The target, an acyl carrier protein from Bacteroidota: MSYIETKVKAIMMDKLGVEEHALDRKASFRNDLGVDSLDMIETIMELEKEFSITIPDEAAEKLTTVGSVIDYIVAQKN

The starting binder, a nanobody: QVQLVESGGGLVQVGGSLRLSCVVSGSVSFTGSIGWYRQAPGKRREMVADILYSGITFYAGSVKGRFTISRDNAKKTSYLQMNNVKPEDTGVYYCRLFSGDDYWGQGTQVTVSS

Predicted starting complex, target first:
Amino acid sequence: MSYIETKVKAIMMDKLGVEEHALDRKASFRNDLGVDSLDMIETIMELEKEFSITIPDEAAEKLTTVGSVIDYIVAQKN
Amino acid sequence: QVQLVESGGGLVQVGGSLRLSCVVSGSVSFTGSIGWYRQAPGKRREMVADILYSGITFYAGSVKGRFTISRDNAKKTSYLQMNNVKPEDTGVYYCRLFSGDDYWGQGTQVTVSS
Repeated sequence: MSYIETKVKAIMMDKLGVEEHALDRKASFRNDLGVDSLDMIETIMELEKEFSITIPDEAAEKLTTVGSVIDYIVAQKN
Repeated sequence: QVQLVESGGGLVQVGGSLRLSCVVSGSVSFTGSIGWYRQAPGKRREMVADILYSGITFYAGSVKGRFTISRDNAKKTSYLQMNNVKPEDTGVYYCRLFSGDDYWGQGTQVTVSS
């Protein structure tokens, strides 16, 4: 598990109240994890702080799975 | 300009304690993760401890229960409390800030003597 992936998952566990085993890359926030929009917004804001990035609303709308969030942040740090 | 300065290294006896400090200066937000890595001669640099801005911590298995990482965000400083040190803890200890970009200090030597 990569340096970035480990930290992203830790933030998700903390902010979304989910266990690590639920954070499969294909897991959908809405459909698999039952995450509401407010929780997702707060999680995105925490990720922005941690990685010193900005996630525009247009990009955030496409971040529907655990894997999509990880991949987005990895791409921003390269 | 961003600078990470480690201090507190030195000679320590087996079973003893040592506290390392890393002061971050310059025009950087002290957000993101700050951590400690070490490198012994002939070995690869390895993660020792890491702490997120939120306070979530990670430790290498070999130091868990003996080392404690902390951060003081007001002082832009991270601390590594090393207790019950062992000969295998000998090495150069580096501070790393991962915030926007990846920043490293120059390291401080820790030598554990029997």

The site was mostly helical, formed by target Y3, T6, K7, A10, I11 and D14, along with E46, K49, E50, F51, K77 and the loop residue S52. Numbering runs sequentially along each chain and follows no antibody scheme. Every structure and outcome here came from computer prediction, and none was measured in a lab. Each variant was built on the template, the best design up to that point.

## Variant 1: L52D and Y53P

Two changes came together in the binder's CDR2 loop: L to D at position 52 and Y to P at position 53. L52 had rested against target K7, I11 and E50, while Y53 made a backbone hydrogen bond to E50. The calculation strongly disfavored the pair and found no reliable binding pose. A charge in a greasy contact could have been responsible, as could a backbone constrained by proline.

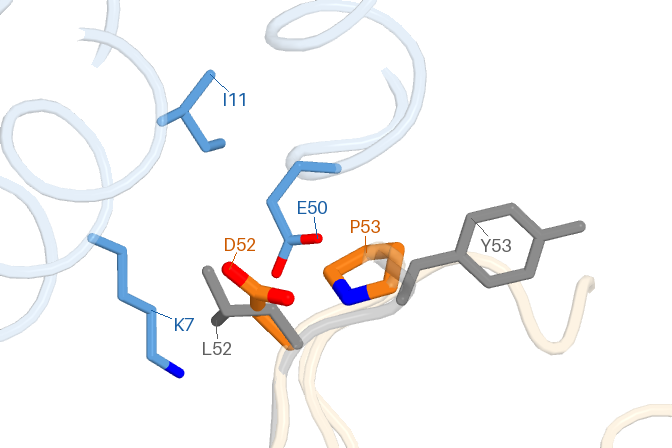
L52D and Y53P overlaid on the template's pose, with old side chains gray, new ones orange, and target K7, I11 and E50 blue. In every panel, a dashed line is a polar contact in that particular model; only those that persist from model to model count as bonds in the text.

## Variant 2: L52M

L to M at position 52 replaced the same leucine beside target K7, I11 and E50. This change was favored and became the template. Methionine kept all three partners, while binder F58 traded a contact with target A10 for one with K7. The flexible, unbranched side chain may have fitted the surface more comfortably.

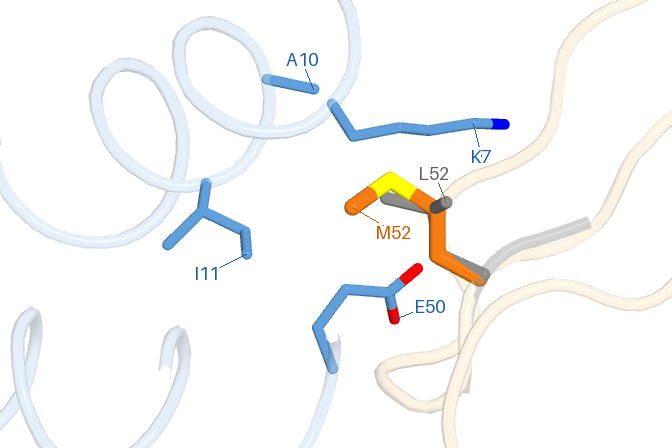
L52M beside target K7, A10, I11 and E50.

## Variant 3: M52S

M to S at position 52 put a small polar residue where methionine met target K7, I11 and E50. It was heavily disfavored, and no convincing complex emerged. Serine was probably too short to cover I11 and the carbon stems of the two charged residues.

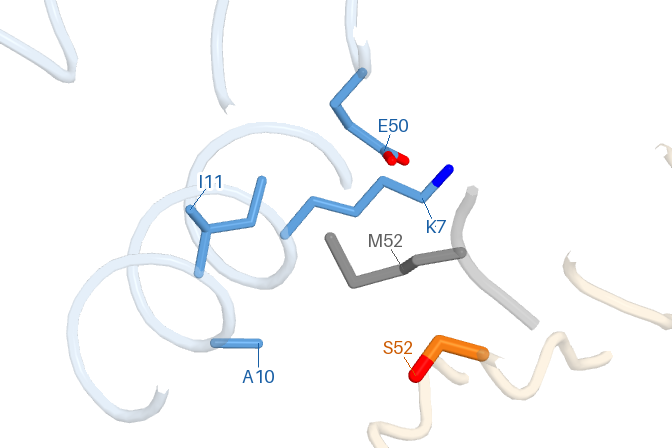
M52S with target K7, A10, I11 and E50.

## Variant 4: M52A

M to A at position 52 left only a methyl group in place of the chain touching target K7, I11 and E50. The calculation disfavored it by a wide margin and could not place the binder reliably. Nonpolar character without reach was apparently insufficient.

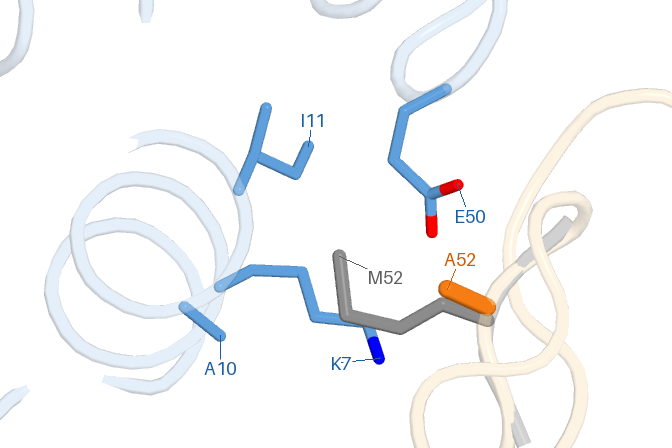
M52A near target K7, A10, I11 and E50.

## Variant 5: G32P

In CDR1, G to P at position 32 replaced a glycine that only grazed target K49 and E50. The variant was strongly disfavored, with its pose left uncertain. Proline restricts backbone angles and lacks an amide hydrogen, and either feature might have disturbed this loop.

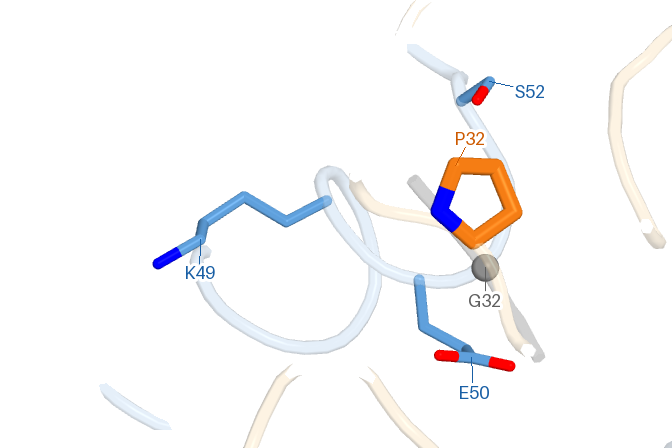
G32P beside target K49, E50 and S52.

## Variant 6: S54A

S to A at position 54 removed a hydroxyl from a CDR2 residue in faint contact with target E46. The calculation favored the change, and it was carried forward. Alanine touched E46 just as lightly, so the contacts did not explain the gain.

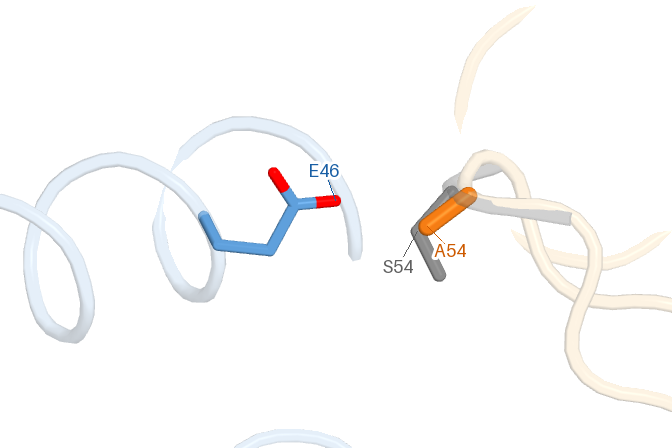
S54A next to target E46.

## Variant 7: M52F

M to F at position 52 introduced an aromatic ring where methionine now lay against target K7, A10, I11 and E50. This was sharply disfavored, leaving no dependable pose. A rigid ring may have been unable to follow a surface that suited leucine and methionine.

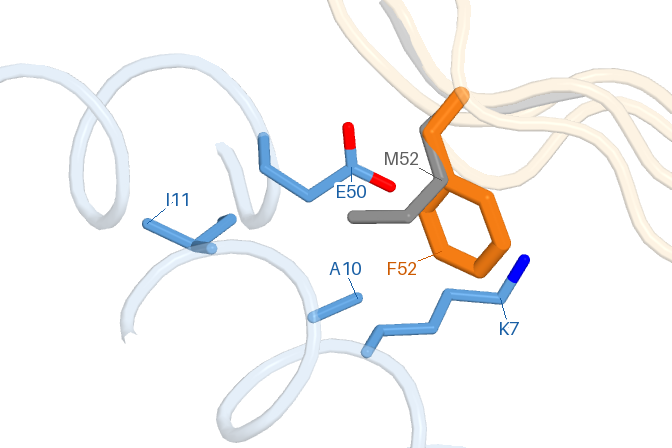
M52F overlaid on the template's pose, with target K7, A10, I11 and E50.

## Variant 8: V28T and F98L

This variant combined V to T at position 28 in CDR1 with F to L at position 98 in CDR3. V28 had no consistent target contact, whereas F98 leaned on target Y3 and F51. Favored by the calculation, the pair entered the template.

T28 likewise found no steady partner, and L98 kept only Y3. Elsewhere, binder T31 settled against target K49, binder G32 formed a backbone-to-backbone hydrogen bond with that lysine, and binder A54 gained a backbone hydrogen bond to target E46. The binder may have shifted to seat CDR1 better, though neither change could be credited alone.

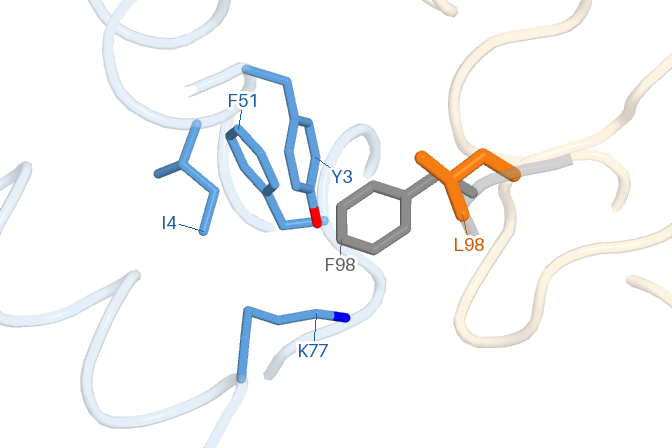
F98L with target Y3, I4, F51 and K77.

## Variant 9: S33G

S to G at position 33 removed a CDR1 side chain that hydrogen-bonded to target K7 and E50. The serine also made a backbone hydrogen bond to E50. The calculation strongly disfavored glycine and gave no trustworthy pose. The hydroxyl probably anchored the loop by linking two oppositely charged target residues.

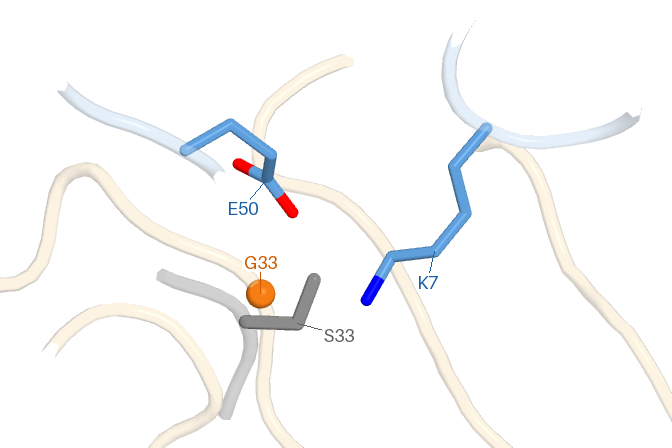
S33G beside target K7 and E50.

## Variant 10: A54N and G100N

A to N at position 54 came with G to N at position 100 in CDR3. A54 had both packing and a backbone hydrogen bond with target E46, and G100 had a backbone hydrogen bond to target S52. The combination was favored, and both changes were kept.

Both bonds disappeared: N54 merely brushed target I11, D14 and E46, and N100 brushed S52. Binder S99, however, gained a backbone hydrogen bond to target K77. That may have helped, but the contacts offered only a partial explanation.

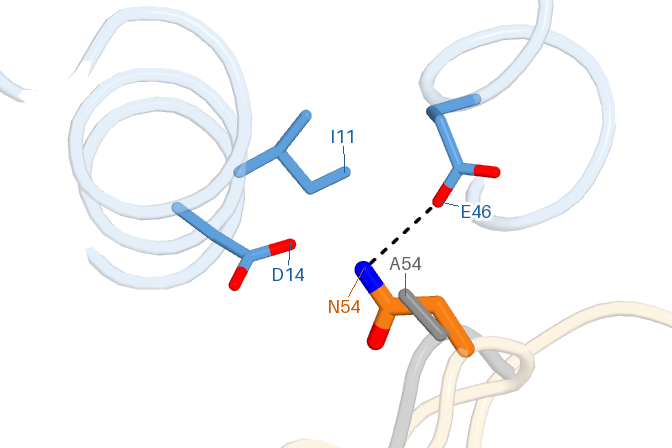
A54N near target I11, D14 and E46.

## Variant 11: I56M and L98Y

I to M at position 56 in CDR2 was paired with L to Y at position 98. I56 had touched target A10 and D14, and L98 had touched target Y3. The calculation disfavored the result, so the template stood.

M56 retained only A10, while Y98 spread across target Y3, I4, F51 and K77. Binder T31 and G32 lost their packing and hydrogen bond with target K49. Those contacts had also been absent with F98, suggesting that a ring here came at CDR1's expense, although position 98 was never changed alone.

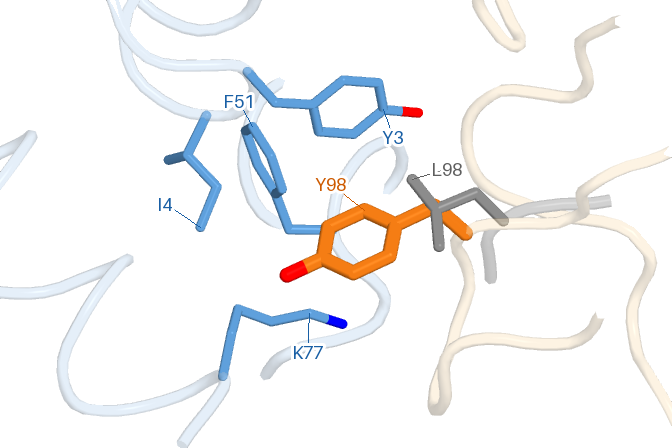
L98Y with target Y3, I4, F51 and K77.

## Variant 12: M52K

M to K at position 52 offered another long, flexible chain to methionine's partners, target K7, A10, I11 and E50. Lysine was heavily disfavored, and the binder had no clear placement. Its positive tip was probably costly to bury near I11 and K7, even with E50 close by.

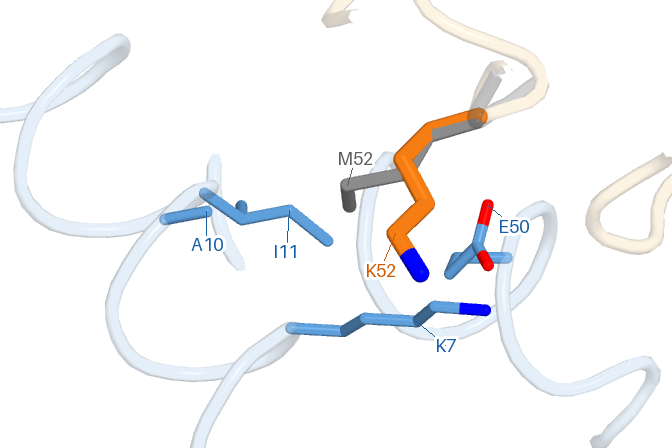
M52K overlaid on the template's pose, with target K7, A10, I11 and E50.

## Variant 13: M52W

M to W at position 52 put the largest side chain where methionine contacted target K7, A10, I11 and E50. The calculation disfavored it by a large margin, producing no credible pose. As with phenylalanine, bulk and rigidity were the likely problems.

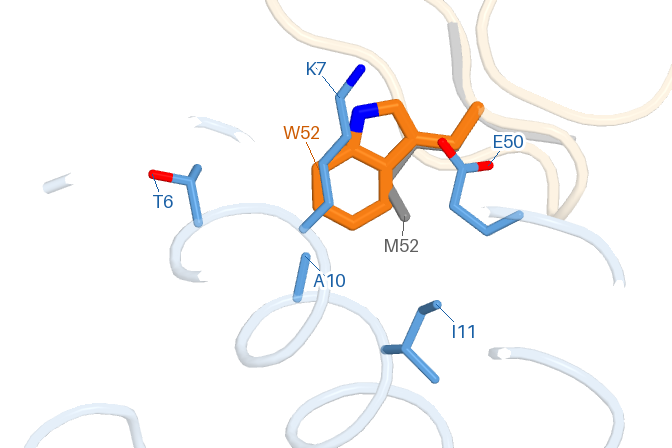
M52W overlaid on the template's pose, with target T6, K7, A10, I11 and E50.

## Variant 14: S33H

S to H at position 33 exchanged the serine bonded to target K7 and E50 for a larger residue also capable of hydrogen bonding. Histidine was strongly disfavored, and no reliable complex was predicted. Together with the glycine result, this suggested a need for a polar group on a very short side chain.

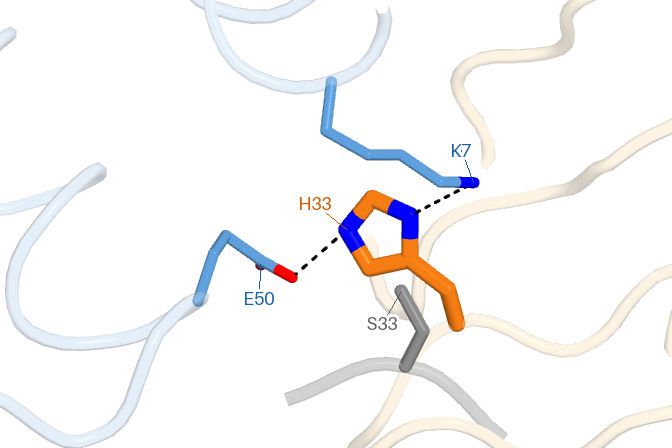
S33H beside target K7 and E50.

## Variant 15: N54P and N100S

N to P at position 54 and N to S at position 100 replaced two lightly engaged residues. N54 had skimmed target I11, D14 and E46, and N100 had skimmed target S52. The calculation sharply disfavored the pair.

Yet P54 packed against E46, S100 made a backbone hydrogen bond to S52, and binder I56 reached I11. These added contacts did not explain the outcome. Proline might have strained CDR2, but its effect was not isolated.

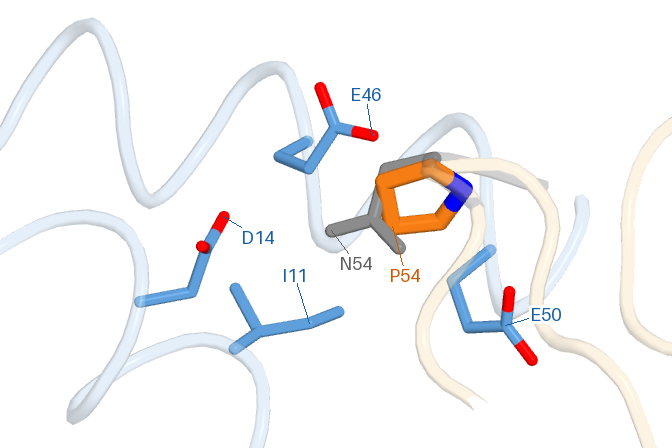
N54P near target I11, D14, E46 and E50.

## Variant 16: M52Y

M to Y at position 52 brought a hydroxyl-bearing ring to methionine's place against target K7, A10, I11 and E50. It was strongly disfavored, with no dependable pose. The hydroxyl apparently could not make up for an ill-fitting ring.

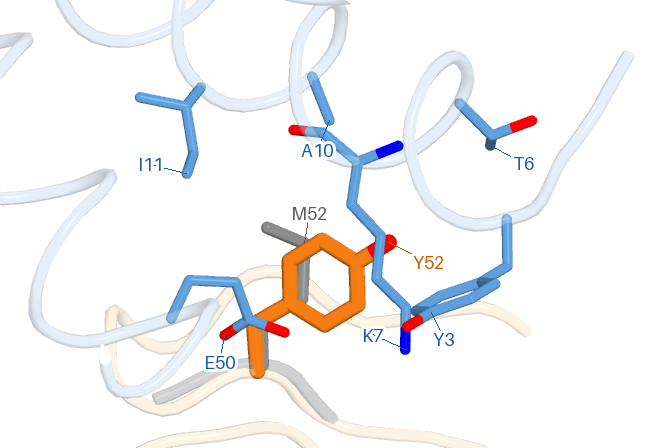
M52Y overlaid on the template's pose, with target Y3, T6, K7, A10, I11 and E50.

## The resulting design

The best design overall was variant 10: QVQLVESGGGLVQVGGSLRLSCVVSGSTSFTGSIGWYRQAPGKRREMVADIMYNGITFYAGSVKGRFTISRDNAKKTSYLQMNNVKPEDTGVYYCRLLSNDDYWGQGTQVTVSS

It differed from the start by carrying T28, M52, N54, L98 and N100. The calculation favored it greatly over the starting nanobody and predicted its interface with confidence.

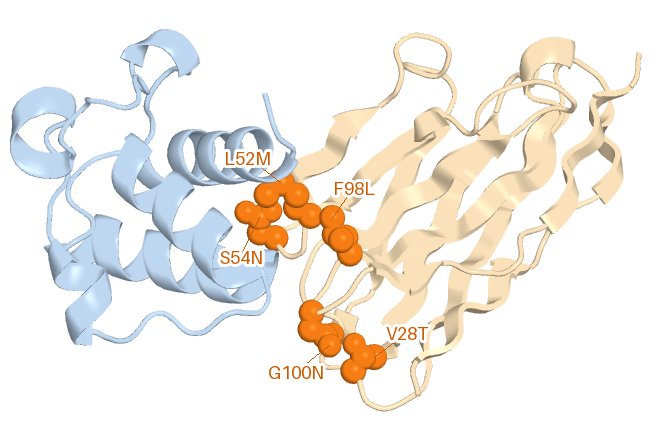
The whole final complex, with the target pale blue, the binder pale orange, and side chains that differ from the start as orange spheres.

## What this target wants

The predictions favored a medium-sized, nonaromatic, hydrophobic side chain at binder position 52, lying across target K7, A10, I11 and E50, with methionine ahead of leucine. At position 33 they favored serine, which hydrogen-bonded to target K7 and E50. Binder D50, never varied, added a salt bridge to K7.

Around that center, the favored design held target K49 with binder T31, Y53 and the G32 backbone. Binder I56 covered target A10 and D14, F58 met target T6, L98 met target Y3, and S99 bonded to target S52 and K77. Leucine at 98 and asparagines at 54 and 100 were favored only as parts of paired changes.

The predictions argued against small, charged or aromatic residues at 52, glycine or histidine at 33, and proline at 32. Paired changes also cast doubt on proline at 53 or 54 and on a ring at 98, where broader local contact coincided with a looser predicted hold on target K49.